Client: Which surface of the target does this binder cover? The target is an acylphosphatase from Planctomycetota, and the design is a 70-residue minibinder.

Target sequence: MMRRRLIYHGRVQGVGFRYTVRSIARRHAVIGWVKNLPEGTVELVVEAEAAEMAGFLADVAARFEGHIDSTDDLSPGDEPLSGFSIRH

Starting binder: SSEFFANMSQAELKKELADVKQDISEFLSARGLSKKEIKAILDQLLKEAKGDKRKQVLVLDKYFERLAAQ

Predicted structure:
């Protein structure tokens, strides 16, 4: 199991990013959450086995090609995670 | 796909429906539509799926896929 905490920059709010990430997460064995941040970015915390993590993140990147300008990879923290949810 | 939603419980469908409505609303709002206009669009899309949360989620999921692909 590995955990990633990512901040997506670009045209990532108002484009269905959170719902689409939630929808993609249904096809992968991942847990975590996705949240809009006040600065116009999107925060993703996701935990999965390495192969599922790679597939999940690749699907997100492919779906939002042209929308994502950059991605920060931050310390993931240690909060308990359950299921995959949209946070508001 | 319709198969993904076929096995959801009513509680899961309720959450899914709220989430997709919220993201459609944000998408349309960012493109200049008012809350009244957005509500009218959602009401019209869901008119034939009244009382069927599974069908409602499917309708909105398909709508949003088309909308976001433009």
């Amino acid at each position: 199991m590995m955990r990633r905490r990512l901040i997506y920059h670009g045209r990532v709010q108002g484009v269905g990013f959170r719902y689409t990430v939630r929808s993609i997460a249904r096809r992968h064995a991942v847990i975590g959450w996705v949240k809009n941040l006040p600065e116009g970015t999107v925060e993703l915390v996701v935990e999965a086995e390495a192969a599922e993590m790679a597939g999940f993140l690749a699907d997100v990147a492919a779906r939002f090609e042209g929308h994502i300008d950059s991605t920060d990879d931050l310390s993931p923290g240690d909060e308990p995670l359950s299921g995959f949810s949209i946070r508001h | 796909s319709s198969e993904f939603f076929a096995n959801m419980s009513q509680a899961e469908l309720k959450k899914e429906l709220a989430d997709v409505k919220q993201d459609i609303s944000e998408f349309l709002s960012a493109r200049g539509l008012s809350k009244k206009e957005i509500k009218a669009i959602l009401d019209q899309l869901l008119k034939e799926a009244k009382g069927d949360k599974r069908k409602q989620v499917l309708v909105l999921d398909k709508y949003f896929e088309r909308l976001a692909a433009q």

Consultant: The site centres on a glycine-containing loop and the arginine-rich helix after it, and extends to the target's C-terminal end. Every structure and effect on binding discussed here is computed, and none is measured.

Client: Is the first candidate, F27G with R31A in the binder's second helix, favourable or unfavourable for binding?

Consultant: Unfavourable, by prediction. It removes an aromatic ring and a positive charge, and glycine tends to loosen helices. Neither version has a reliable placement on the target, so contacts cannot assign blame. The starting design remains the current lead.

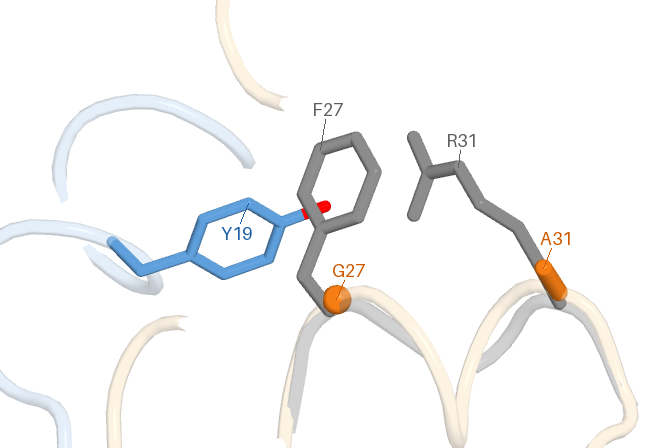
F27G and R31A near target Y19, with the old binder laid onto the new pose; old side chains are gray, new ones orange and target residues blue. Throughout, dashed lines are the polar contacts of just the one model drawn; the text counts only contacts that most of the models share.

Client: If D23H goes into that helix, is the complex more or less stable?

Consultant: Less stable, in the model. A small acid becomes a bulkier ring, but the binding position is still too uncertain to explain the loss.

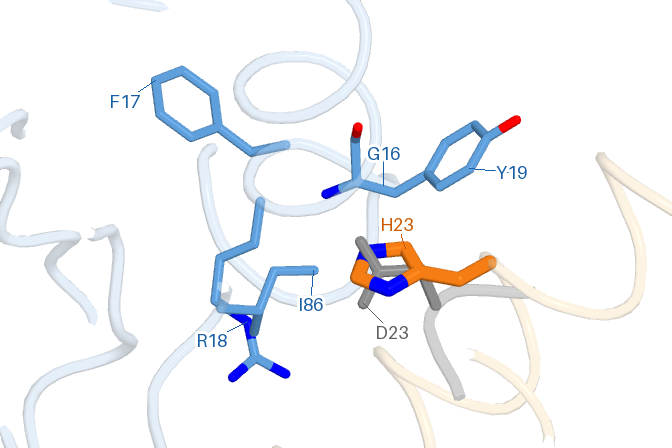
D23H with target G16, F17, R18, Y19 and I86.

Client: Would you expect K15M, also in the second helix, to help the binder engage?

Consultant: No, it is predicted to hinder engagement. It trades a positive charge for a flexible hydrophobic chain, with no dependable contacts to interpret.

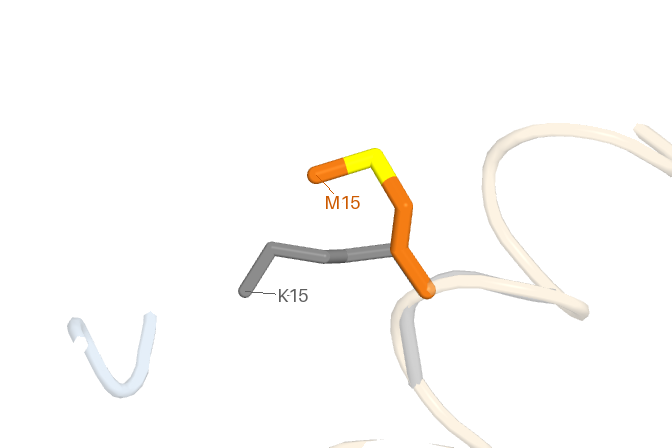
K15M, with the old binder laid onto the new pose and no target residue close enough to draw.

Client: Is E16R with D23I, in the same helix, favourable or unfavourable?

Consultant: The prediction is unfavourable. One acid becomes a base and the other a branched hydrophobe. Their effects cannot be separated, and the placement remains unresolved, so the starting design stays.

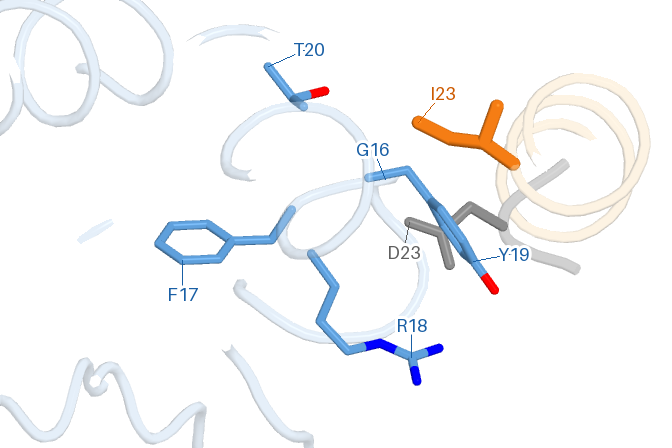
D23I with target G16, F17, R18, Y19 and T20.

Client: With D23A, is the complex more or less stable?

Consultant: More stable, as modelled, and this becomes the current lead. The binder now takes a defined position, with its A23 against target Y19. Since histidine fares worse, as does isoleucine in its pair, I infer that a small nonpolar side chain best lets the helix approach the tyrosine ring.

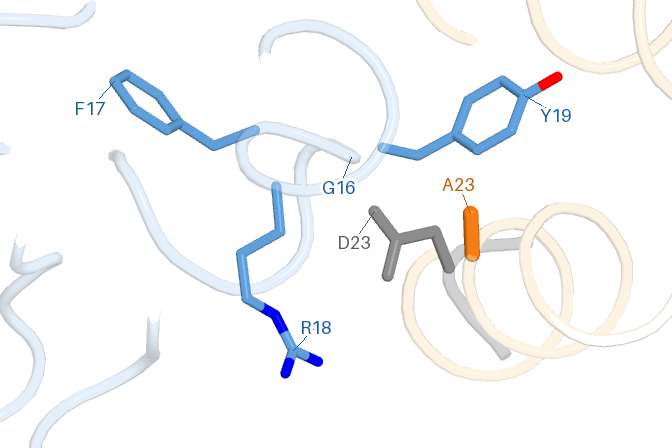
D23A with target G16, F17, R18 and Y19.

Client: Should Q22D, next door, help engagement?

Consultant: Yes, the predicted gain is large, and it is carried forward. Glutamine and aspartate both only graze target H88, so the contacts do not explain it. Extra negative charge may suit this arginine-rich surface.

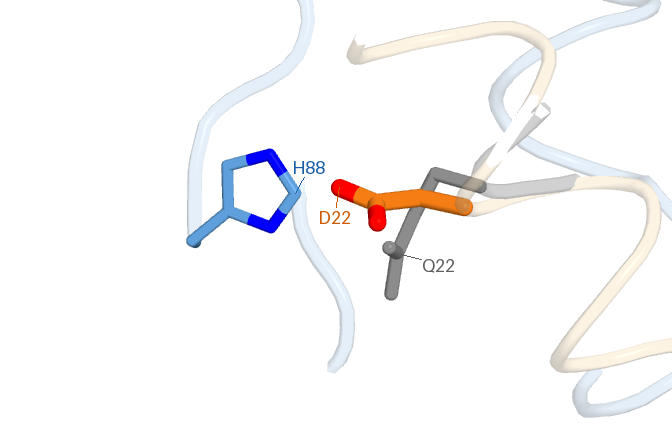
Q22D with target H88.

Client: Is E26W, a turn further along, favourable or unfavourable?

Consultant: Unfavourable for predicted binding, so it is dropped. Binder E26 rests on target G14, forms a salt bridge with target R18 and hydrogen-bonds to target N36. Tryptophan instead lies against target H67, with the binder sitting differently. The acid probably helps anchor the helix at the loop.

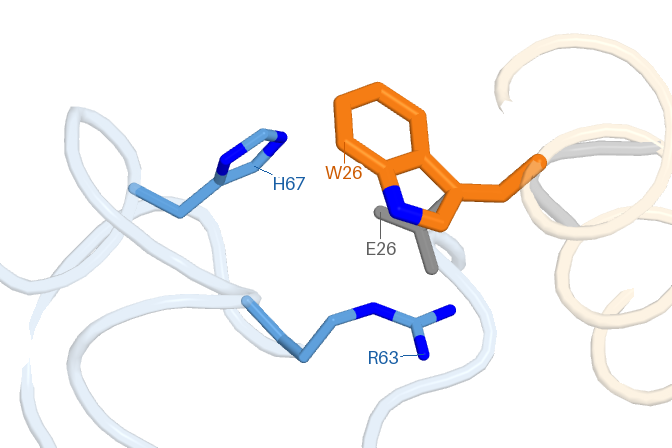
E26W with target R63 and H67, the old binder laid onto the new pose.

Client: Does F27Y make the complex more or less stable?

Consultant: About equally stable, by prediction, and the current lead stands. Either ring sits against target V15, so the hydroxyl seems to add little. Binder F4 also picks up contact with target R27, without evident benefit.

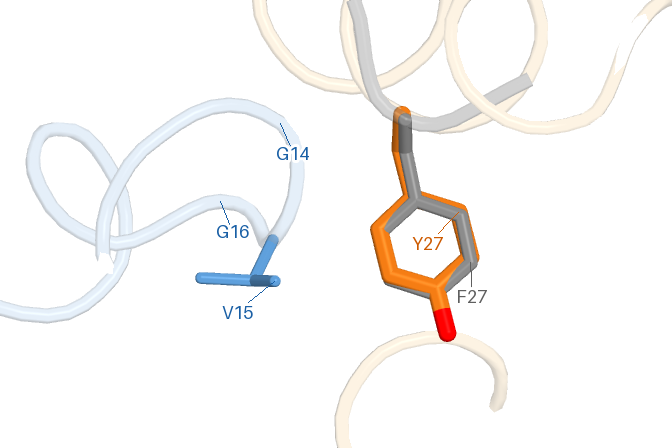
F27Y with target G14, V15 and G16.

Client: Would V20L, in the second helix, help engagement?

Consultant: No, it is expected to hinder, so valine stays. Both residues press against target Y19, and binder E16 even gains a hydrogen bond to that tyrosine. The contacts give no clear reason, though the longer leucine may fit less comfortably.

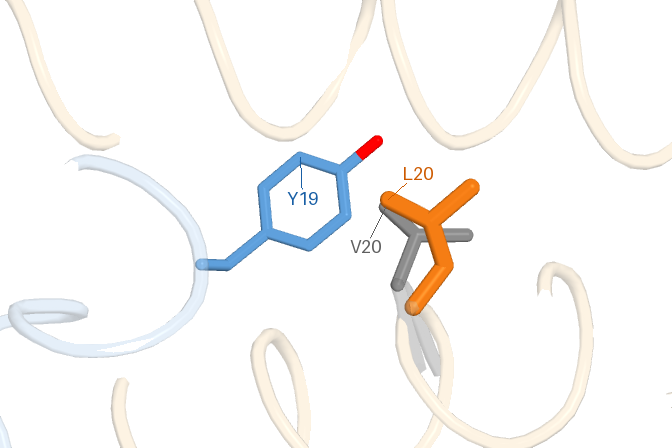
V20L with target Y19.

Client: Is F27V favourable or unfavourable?

Consultant: Strongly favourable in the prediction, and it joins the current lead. Valine keeps the contact with target V15, while binder E26 gains hydrogen bonds to the backbone of target G14 and G16. A compact hydrophobe may let the loop settle closer than either ring allows. That apparently outweighs binder R31 losing its hydrogen bond to target G14, and binder K15 approaching the similarly charged target R22.

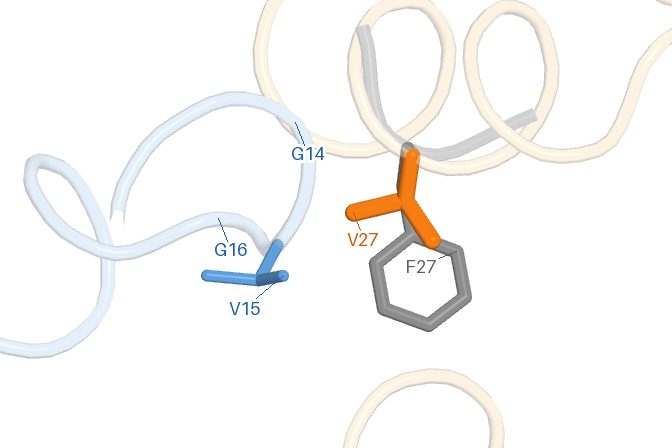
F27V with target G14, V15 and G16.

Client: If V20F goes in, is the complex more or less stable?

Consultant: Far less stable, as computed, and it is not kept. Valine's packing against target Y19 gives way to a glancing contact with target R26. Binder D19 also leaves target I86, and binder E26 and D61 lose hydrogen bonds to target G16 and Y19, respectively. Together with leucine, this suggests that position 20 has little spare room.

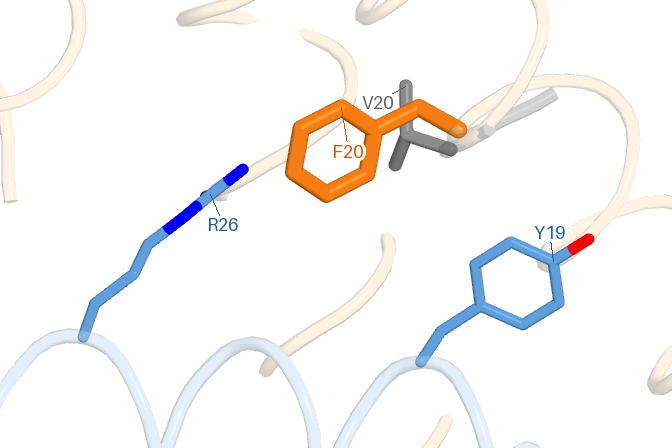
V20F with target Y19 and R26.

Client: Would F4T in the first helix, together with L58I in the fourth, help engagement?

Consultant: Yes, the pair is predicted to help, and both are carried forward. Threonine leans on target R26 as phenylalanine does, while neither residue at binder position 58 makes lasting target contact. Binder E26 loses its hydrogen bond to target G16. These contacts leave the gain unexplained, and neither substitution can take the credit alone.

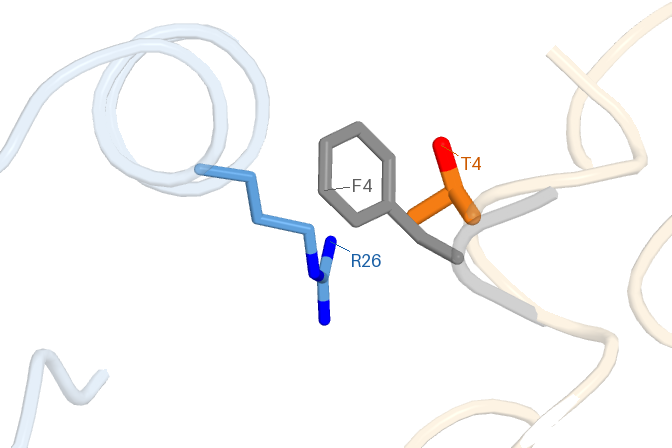
F4T with target R26.

Client: Is E65Q, in the fourth helix, favourable or unfavourable?

Consultant: Neither; it looks neutral in the model and is not adopted. Glutamate only brushes target R63, and glutamine brushes both that arginine and target Y19. Charge at this fringe position seems to matter little.

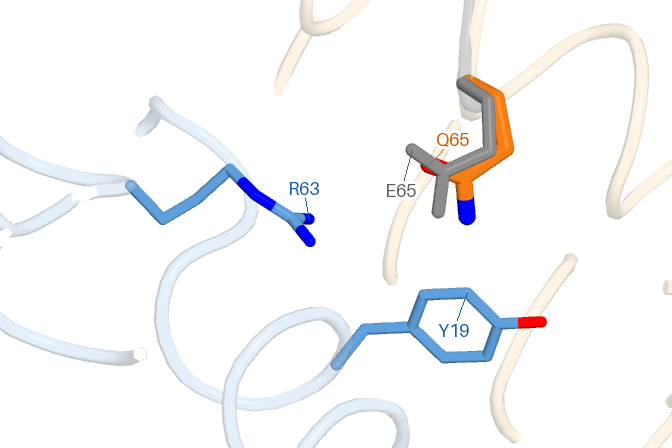
E65Q with target Y19 and R63.

Client: With E16Q and V20M together, is the complex more or less stable?

Consultant: Much less stable, by prediction, so the current lead holds. Binder position 16 exchanges salt bridges with target R22 and R26 for a hydrogen bond to target Y19. Methionine, like valine, contacts that tyrosine, but binder D61 loses its hydrogen bond to it. Lost charge, added length or both could be responsible.

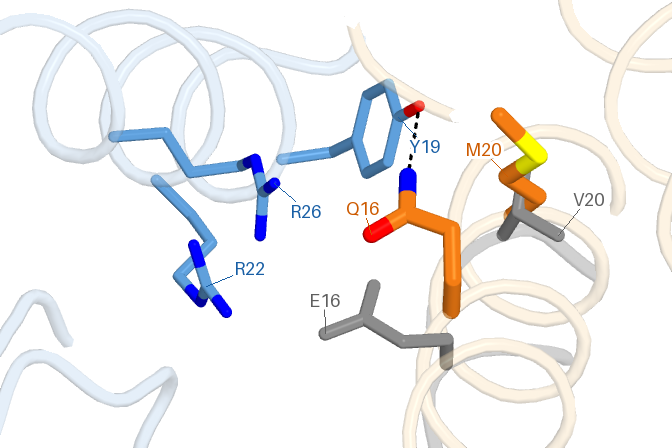
E16Q and V20M with target Y19, R22 and R26.

Client: Would E16Q alone help engagement?

Consultant: No, predicted engagement seems unaffected, and glutamate stays. Hydrogen bonds to target Y19 and R26 replace the salt bridges and apparently compensate. That points to V20M, alone or in combination, as the source of the previous loss.

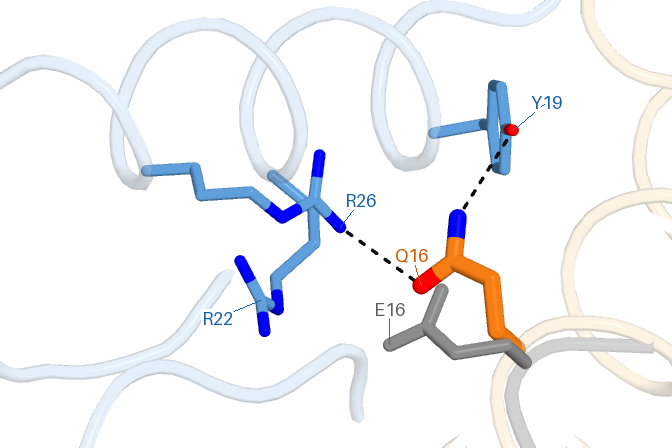
E16Q with target Y19, R22 and R26.

Client: Is F5W, in the first helix, favourable or unfavourable?

Consultant: Neither, as modelled, so it is left out. Phenylalanine skims target Y19 and R26, and tryptophan skims only the arginine. The larger ring appears to find no useful extra packing.

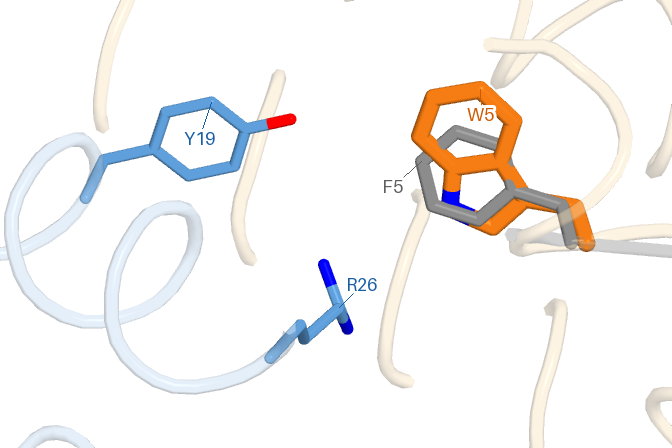
F5W with target Y19 and R26.

Client: Does T4D make the complex more or less stable?

Consultant: Computed stability is about the same, and threonine stays. Aspartate keeps the contact with target R26 and adds a salt bridge to target R27, while binder E26 regains its hydrogen bond to target G16. The new charge pair may only repay the cost of displacing water.

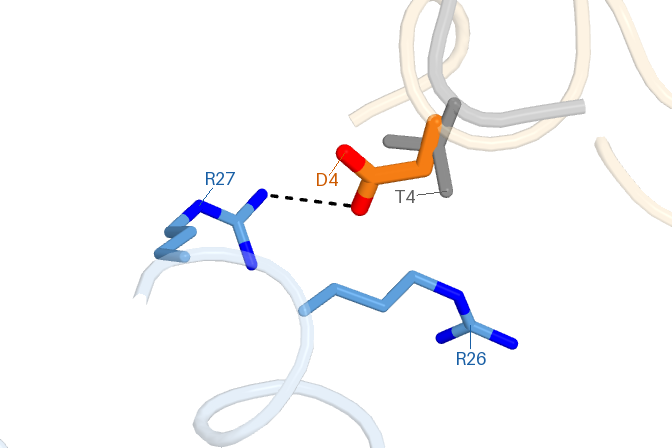
T4D with target R26 and R27.

Client: Should N7H, in the loop after the first helix, help engagement?

Consultant: No, the prediction is essentially unchanged, as is the current lead. Neither side chain holds a contact with the target. The hydrogen bond from binder E26 to target G16 returns here too, again without a clear gain.

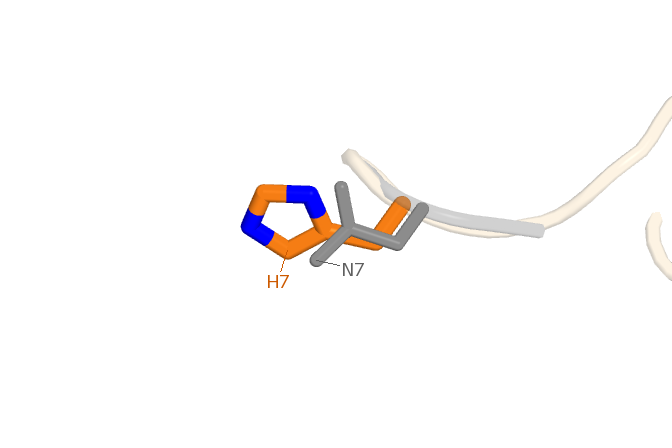
N7H, with no target residue close enough to draw.

Client: Is A30R, late in the second helix, favourable or unfavourable?

Consultant: Strongly unfavourable for predicted binding, and it is rejected. Alanine nestles against target G14, whereas arginine ends up near the positively charged target R63, with the binder repositioned. A long cationic chain probably cannot fit where a methyl group meets the loop.

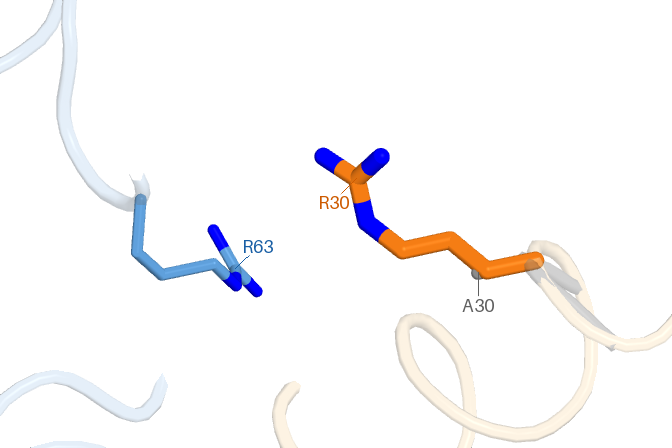
A30R with target R63, the old binder laid onto the new pose.

Client: Which candidate ranks best overall?

Consultant: The one carrying F4T, Q22D, D23A, F27V and L58I. Its predicted binding is far better than the starting design's, and its interface is modelled with confidence.

Its sequence: SSETFANMSQAELKKELADVKDAISEVLSARGLSKKEIKAILDQLLKEAKGDKRKQVIVLDKYFERLAAQ

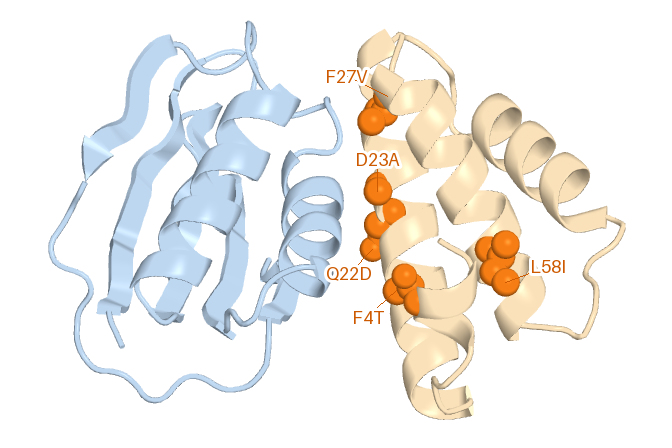
The whole final complex, with the target pale blue, the binder pale orange and side chains that differ from the start as orange spheres.

Client: What does this target want from a binder?

Consultant: The predictions favour a second helix with small nonpolar side chains along one face: binder V20 and A23 against target Y19, binder V27 against target V15, and binder A30 against target G14.

Acids border that face. Binder E26 pairs with target R18 and hydrogen-bonds to the loop backbone, and binder D19 pairs with target R22 while contacting target Y19 and I86. Binder E16 reaches target R22 and R26, although glutamine serves about as well. Aspartate is also favoured at binder position 22, despite little direct contact. From the fourth helix, D61 hydrogen-bonds to target Y19 and F64 covers target G16 and Y19, though no substitution tests either.

The predictions argue against enlarging binder positions 20, 23 and 30, keeping an aromatic ring at 27, or replacing the acid at 26 with a bulky hydrophobe. They favour a close fit over the target's loop and Y19, and give little reward for extra contacts at the edges.